# Nanobody substitutions against a PRC-barrel domain protein

The target is a PRC-barrel domain-containing protein from Tersicoccus.

Target sequence: MSPDIRIDSLLGRTVLDEAGEKVGKIGQVYLDNENGAPTWVTVKTRGKHAFVPIGLLGHTDDGATVPFSAEVLKDSPEVDVAKDLNRGREDVLYRYYGVTREQADQRASEAGHRYVRPGADDGDSLR

Starting nanobody, numbered sequentially along the chain: QVQLVESGGALVQPGGSLRLSCAASGFTGRSWVMRWYRQAPGKEREWVAGMLVAIGLTSYEDSVKGRFTISRDDARNTVYLQMNSLKPEDTAVYYCNVHNRKRYWGQGTQVTVSS

A model of the two together, with the target as the first chain:
């Protein structure tokens, strides 16, 4: 069984591309309002906050990983982190990454890593 | 050095099938996002389907869901779009787009669905 990942441990975690090169750090973790499951992260890069479905993250001893190049992350559609991520913006991002919401959500819940909240679900601390 | 070549576009009757290919050369690794777009005369280019190549996930525009299937041949570094139950509104130039270190576009292949 793969180790559990504490959601709060994601904040500030280094994100690596497939070649192991640093592409940024996790800035925010978004949670589903109904079930509290993590859905998206933002990755801070130079001059940009890029949104990535949490189901696409991998995890290693060196940090989180994405299954695409740094340029794919950097060129992702712009979303204002000061505003809520709505369904329309999510759909654009899913299309951009070549996945569906259902696939990303399934991977987030059934990946080799389980995401756990610190000390039971305290609600959506990021919203 | 990086090239995308679409092929397989043809004239077909409504209800027919066609398979498009996007052969990608000069790419290394599996860190690409692959997308199919299409553009009908007088319309804007629209997204049709996508694939996150490294992990094999696929997605489709609602109007083609259940009729179109994207697949991959790793040995040939080629992505396919299988189009079934074709309709006149599927008539368009189809483009593949690959995104890794840069965004790359093929030249397009014409699909015409007409009786």
């Amino acid at each position: 069984m793969s180790p559990d990942i504490r959601i709060d441990s994601l904040l500030g975690r280094t994100v690596l591309d497939e070649a192991g090169e640093k592409v940024g750090k996790i800035g925010q973790v978004y949670l589903d309002n109904e079930n509290g499951a993590p859905t998206w992260v933002t990755v801070k890069t130079r001059g940009k906050h890029a949104f990535v479905p949490i189901g696409l993250l991998g995890h290693t001893d060196d940090g989180a990983t994405v299954p695409f190049s740094a340029e794919v992350l950097k060129d992702s559609p712009e979303v204002d982190v000061a505003k809520d991520l709505n369904r329309g913006r999510e759909d654009v991002l899913y299309r951009y990454y070549g996945v569906t919401r259902e696939q990303a959500d399934q991977r987030a819940s059934e990946a080799g890593h389980r995401y756990v909240r610190p000390g039971a679900d305290d609600g959506d601390s990021l919203r | 050095q990086v090239q995308l070549v679409e092929s397989g576009g043809a004239l077909v009757q409504p209800g027919g099938s066609l398979r498009l290919s996007c052969a990608a050369s000069g790419f290394t690794g599996r860190s690409w996002v692959m997308r199919w777009y299409r553009q009908a005369p007088g319309k804007e280019r629209e997204w049709v389907a996508g694939m996150l190549v490294a992990i094999g996930l696929t997605s489709y525009e609602d109007s083609v869901k259940g009729r179109f299937t994207i697949s991959r041949d790793d040995a040939r570094n080629t992505v396919y779009l299988q189009m079934n139950s074709l309709k006149p509104e599927d008539t368009a130039v189809y483009y593949c787009n690959v995104h890794n270190r840069k965004r790359y576009w093929g030249q397009g292949t014409q699909v015409t669905v007409s009786s």

All structures and effects here are computed rather than measured, with each effect drawn from a comparison of predicted interfaces.

## The CDR1 and CDR2 loops

What happens when the starting nanobody, the current lead, takes S to N at position 31 in CDR1 and I to T at position 55 in CDR2? The pair is predicted to be deleterious. In the lead, binder S31 hydrogen-bonds to target E18 through both backbone and side chain and lies against F68 and S69, while binder I55 rests on target P67 and R107. The variant cannot be placed reliably, and either substitution could be responsible.

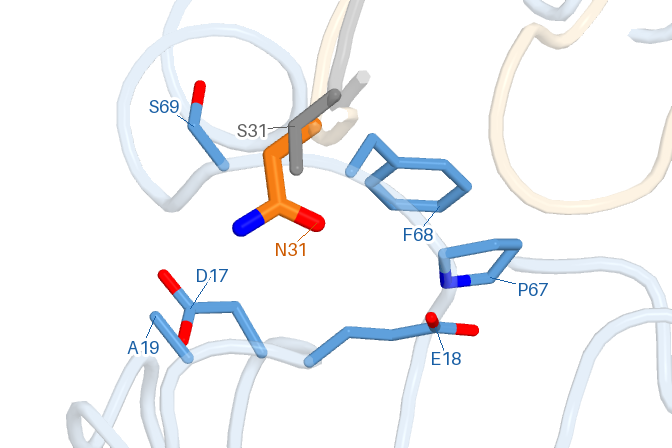
S to N at position 31 near target E18, F68 and S69, with the old side chain gray, the new one orange and target residues blue. Only one of the repeated predictions is pictured each time, with dashes for its possible hydrogen bonds; the description keeps to bonds found in a majority of the models.

How does S to Y at position 31 fare together with G to L at position 50 in CDR2? This step is predicted to be deleterious. Binder G50 only grazes target G98, and both substitutions put a bulky side chain where a very small one sat. Crowding is plausible at either site, but the variant's pose is too uncertain to show it.

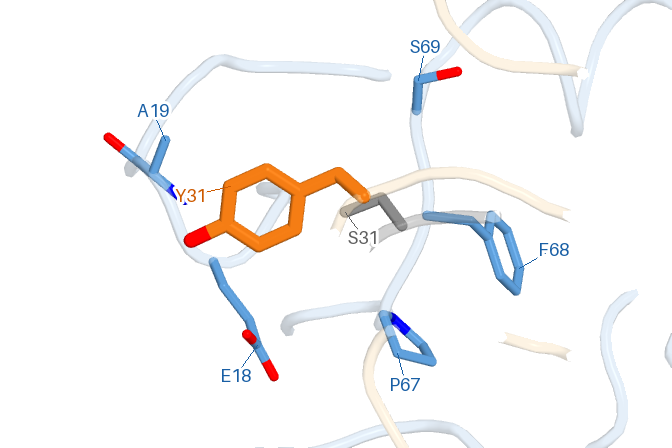
S to Y at position 31, with target E18, P67, F68 and S69.

What does I to T at position 55 do alone? Its effect is predicted to be neutral, and the lead stays. Threonine is smaller and more polar, but without a dependable pose it is unclear whether the packing on target P67 and R107 survives. The result suggests that N31, alone or in combination, explains the loss in the first step.

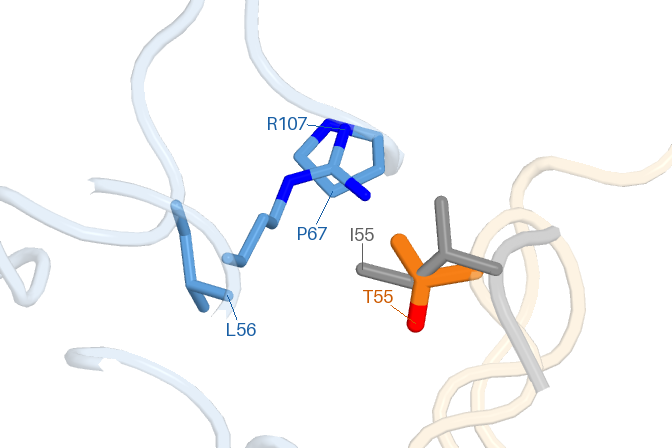
I to T at position 55, with target L56, P67 and R107.

What follows from L to I at position 57 with S to E at position 59, both in CDR2? The predicted effect is deleterious. In the lead, both binder residues lie against target V99, and L57 also meets target Q103. One substitution moves a branch toward the backbone and the other adds length and charge. No trustworthy pose emerges to separate their effects.

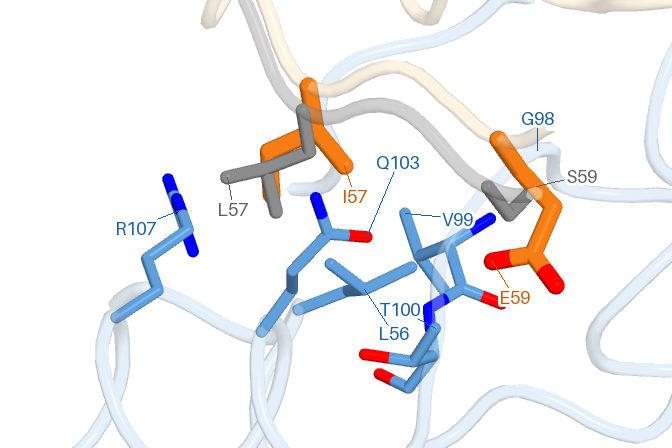
L to I at position 57 and S to E at position 59, with target V99, T100 and Q103.

## CDR3 and the flanks of CDR2

How does the lead respond to N to D at position 100 in CDR3? This substitution is predicted to be neutral and is not kept. Both binder residues hydrogen-bond to target S69 through their backbone, an interaction that probably depends little on whether the side chain ends in an amide or an acid.

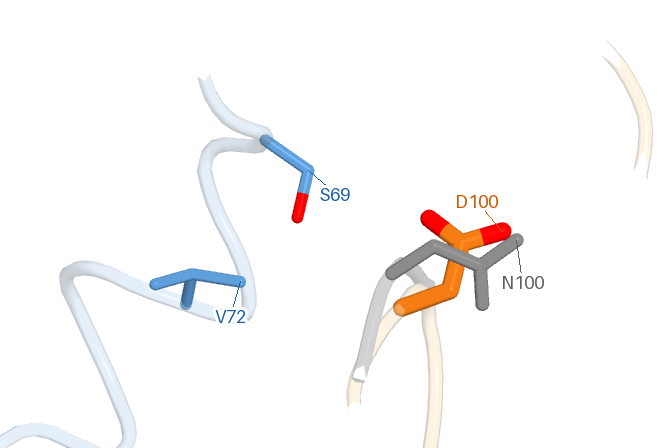
N to D at position 100, with target S69 and V72.

What about S to E at position 59 by itself? It is predicted to be deleterious, so this substitution could account for the earlier loss alongside I57. Binder S59 fits against the nonpolar target V99, where a longer, charged side chain may be hard to accommodate. That remains an inference, since the variant's placement is uncertain.

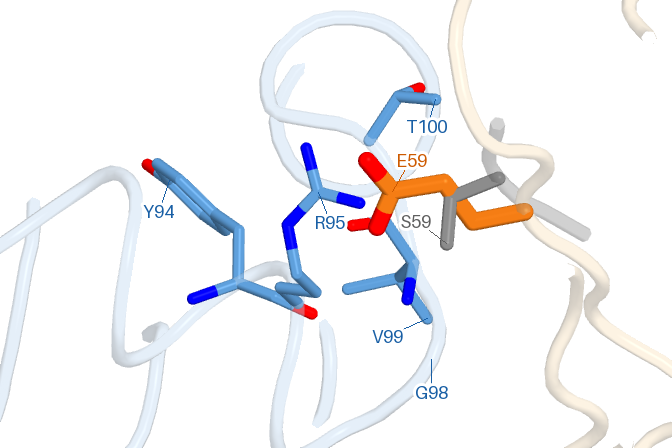
S to E at position 59, with target R95, G98 and V99.

What is the effect of S to L at position 31 combined with S to R at position 59? Together they are predicted to be deleterious, and no reliable pose is found. Leucine lacks the hydroxyl that binder S31 offers target E18, and arginine is much longer than the serine beside target V99. Variants with either charge at position 59 have now lost ground, which hints at a size limit, although L31 clouds this comparison.

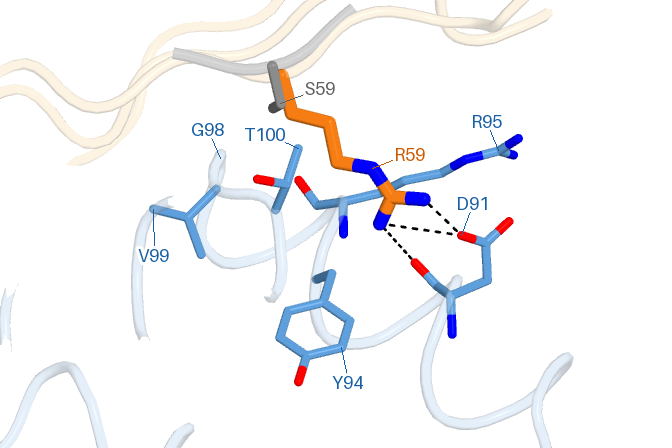
S to R at position 59, with target R95, G98 and V99.

How does G to D at position 50 fare? The prediction is deleterious. Binder G50 sits at the edge of contact with target G98. The variant has no convincing pose, but this result and the earlier leucine variant both fit the idea that there is little room for a side chain here.

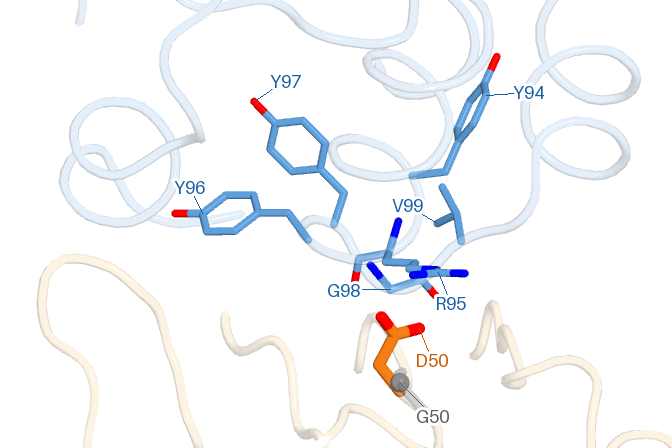
G to D at position 50, with the variant laid onto the earlier design's pose near target Y97, G98 and V99.

## CDR1, CDR2 and the adjoining strands

What comes of S to P at position 31 with I to L at position 55? This step is predicted to be deleterious, with the variant's position left uncertain. Proline has neither a hydroxyl nor a backbone NH to offer target E18, while leucine reshapes the side chain facing target P67 and R107. Every replacement of binder S31 has accompanied a loss, though none is tested alone.

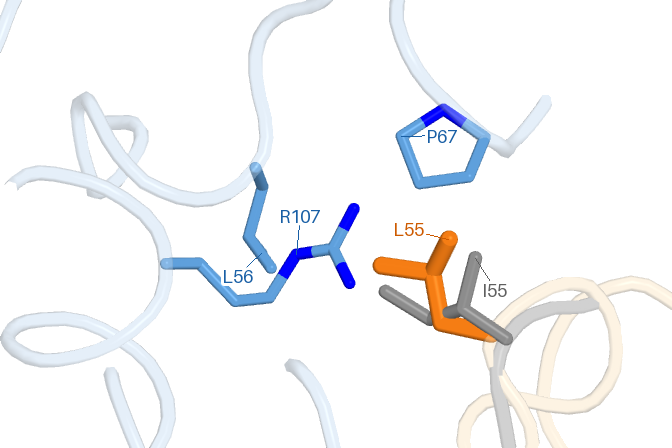
I to L at position 55, with target L56, P67 and R107.

What happens with I to F at position 55? The substitution is predicted to be beneficial, and this variant becomes the current lead. Binder F55 keeps the packing on target P67 and R107 and also reaches target L56. The broad ring probably covers this largely nonpolar patch more fully. The gain comes even though binder V33 loses contact with target V72, and binder L52 with target F68.

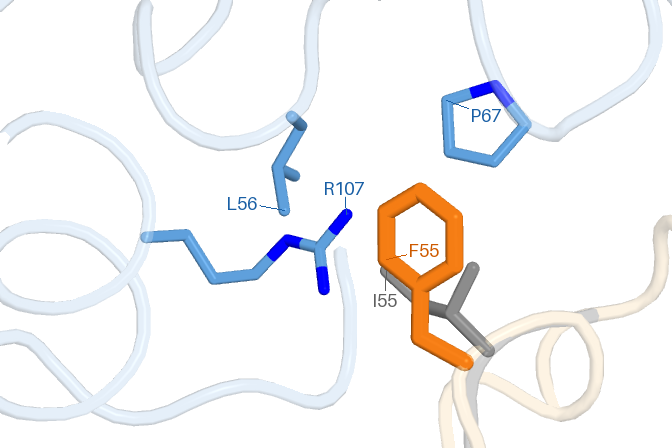
I to F at position 55, with target L56, P67 and R107.

How do V to I at position 33 and R to Y at position 35, both in CDR1, affect this lead? They are predicted to be beneficial, and both are carried forward. Binder I33 packs against target Y97 as valine did. Binder Y35, like arginine, lies against target Y96 and hydrogen-bonds to its backbone. Elsewhere, binder R101 gains contact with target E71, and binder R103 loses a hydrogen bond to the backbone of target D75. The new side chains may fit the two target tyrosines more snugly, but the contacts do not establish why the pair helps or which member matters.

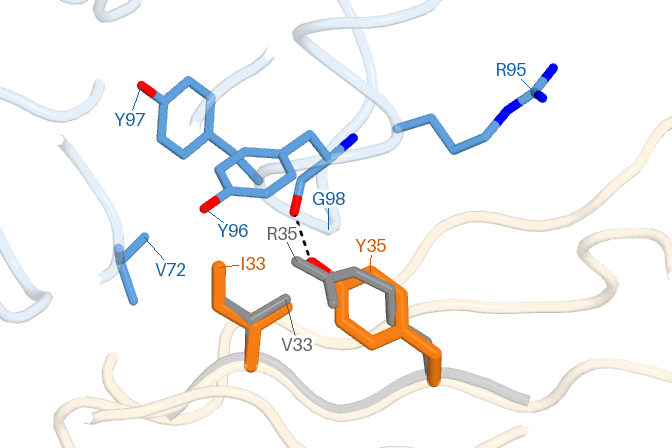
V to I at position 33 and R to Y at position 35, with target Y96 and Y97.

What does M to I at position 51 in CDR2 do? It is predicted to be deleterious. Both binder residues have only marginal contact with target G98, so the contacts offer no explanation. A side chain branched near the backbone might alter how the loop is supported.

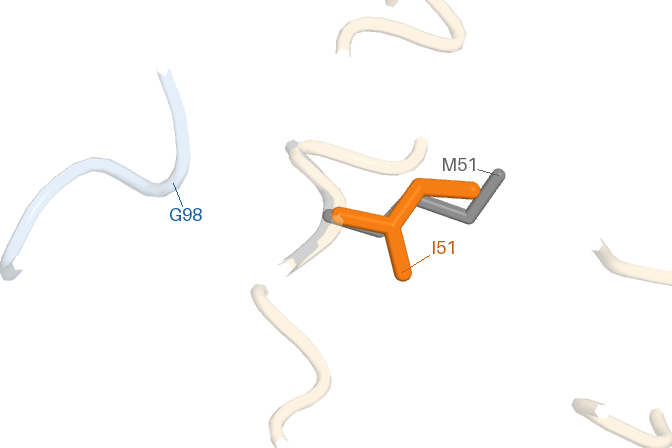
M to I at position 51, with target G98.

What is the result of R to K at position 30 in CDR1 with F to V at position 55? The combination is predicted to be deleterious, so the lead keeps R30 and F55. Binder R30 makes a backbone hydrogen bond to target E18, whereas K30 only brushes E18 and P67. Binder V55 still meets target P67 and R107 but falls short of L56. That fits the apparent value of the ring's reach, though either substitution could contribute.

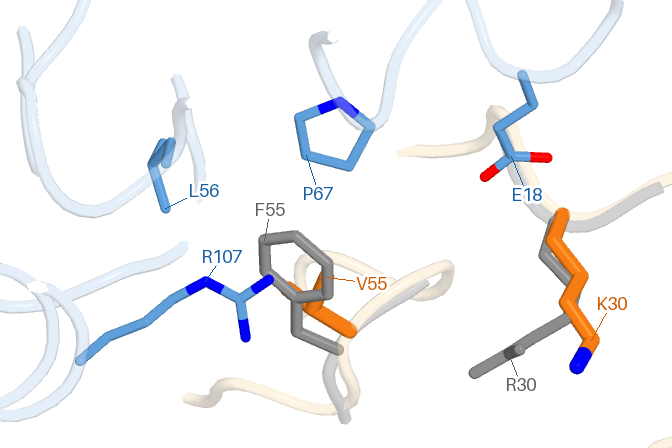
R to K at position 30 and F to V at position 55, with target E18, L56, P67 and R107.

## CDR3 and the edge of CDR1

How does H to R at position 99 in CDR3 fare? A beneficial effect is predicted, making this the current lead. Binder H99 packs on target V72, D75 and Y96 and hydrogen-bonds to the latter two. Arginine keeps the packing on V72 and Y96 and forms a salt bridge with D75. Its dependable positive charge probably suits that aspartate better than mostly uncharged histidine does. Meanwhile, binder S31 loses contact with target F68, and binder A54 with target P67.

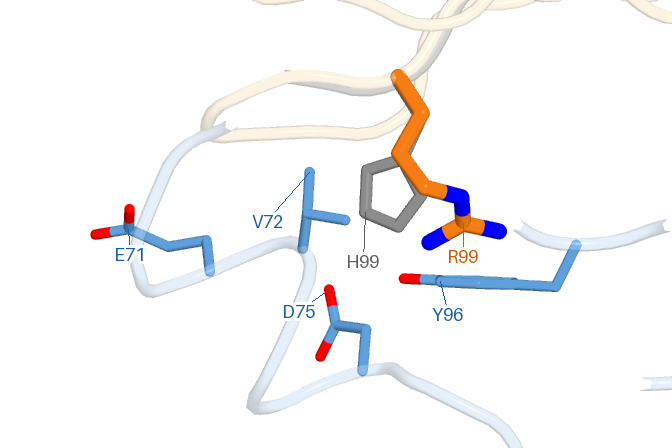
H to R at position 99, with target V72, D75 and Y96.

What does R to K at position 30 do on its own? It is predicted to be neutral and is not adopted. In this lead, binder R30 only skims target E18 and P67, and lysine skims P67 alone. Exchanging one positive residue for another at the rim seems to matter little, which makes V55 the likelier cause of the earlier paired loss.

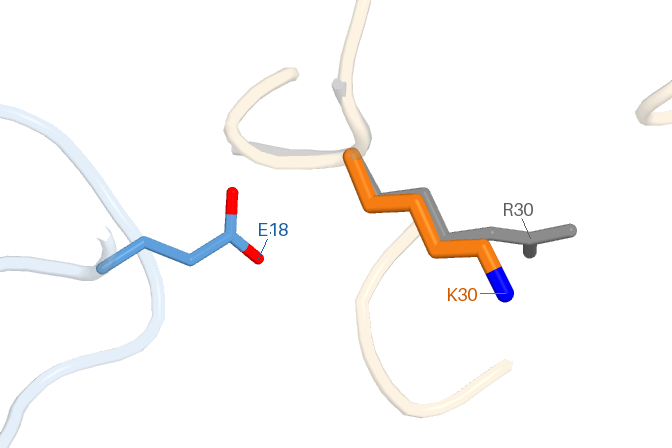
R to K at position 30, with target E18.

What if R to K at position 30 comes with K to G at position 102 in CDR3? This step is predicted to be beneficial, and both substitutions enter the lead. Binder position 30 stays at the fringe of target E18 and P67. Binder K102 has no consistent target contact, but G102 makes a backbone hydrogen bond to target E71. Binder N100 also gains a hydrogen bond to the backbone of target S69, while binder R101 stops packing on E71. Since K30 alone is neutral, glycine probably supplies the gain, perhaps by letting the loop bend into a better position.

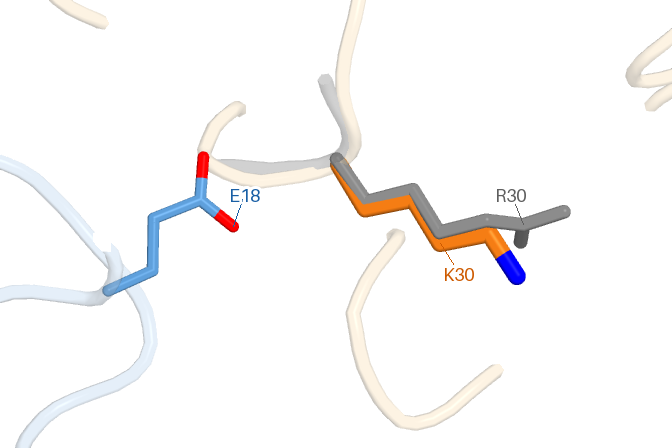
R to K at position 30, with target E18.

What happens with R to K at position 101 in CDR3? The predicted effect is neutral, and the lead retains arginine. Binder R101 forms a salt bridge with target D17, whereas lysine lies against target S69, and binder N100 loses its hydrogen bond to the S69 backbone. The contacts do not explain why these losses cost so little, although an exposed salt bridge often adds little stability.

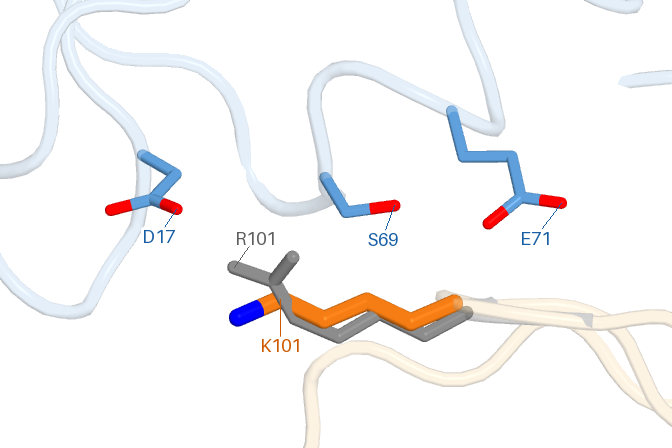
R to K at position 101, with target D17, S69 and E71.

## The whole interface

The best design overall carries K30, I33, Y35, F55, R99 and G102. It is predicted to be far better than the starting nanobody, and its interface is modelled with confidence.

Final sequence: QVQLVESGGALVQPGGSLRLSCAASGFTGKSWIMYWYRQAPGKEREWVAGMLVAFGLTSYEDSVKGRFTISRDDARNTVYLQMNSLKPEDTAVYYCNVRNRGRYWGQGTQVTVSS

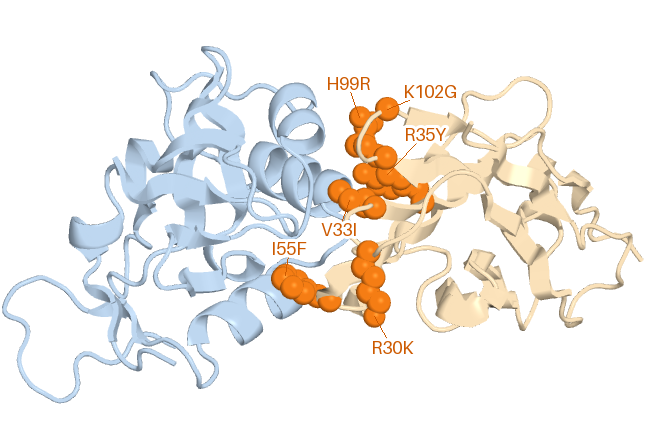
The final complex, with the target pale blue, the binder pale orange and side chains that differ from the start as orange spheres.

The predictions favor nonpolar coverage of target L56, P67 and V99. An aromatic ring at binder position 55 spans L56, P67 and R107, supported by binder L52, A54 and L57. Against the helical target residues Y96 and Y97, they favor binder Y35 and I33 as a pair, with binder W47 resting on neighboring target R95.

In CDR3, the predictions favor arginine at position 99 to pair with target D75 and pack on Y96, and glycine at position 102 for a backbone hydrogen bond to target E71. Binder N100 hydrogen-bonds to target S69, while positions 30 and 101 tolerate either arginine or lysine.

Elsewhere, the predictions favor keeping small residues: binder G50 beside target G98, binder S59 against target G98 and V99, and, on less direct evidence, binder S31 for its hydrogen bond to target E18. They argue against acidic side chains at binder positions 50 and 59, isoleucine at 51, and probably shrinking the ring at 55.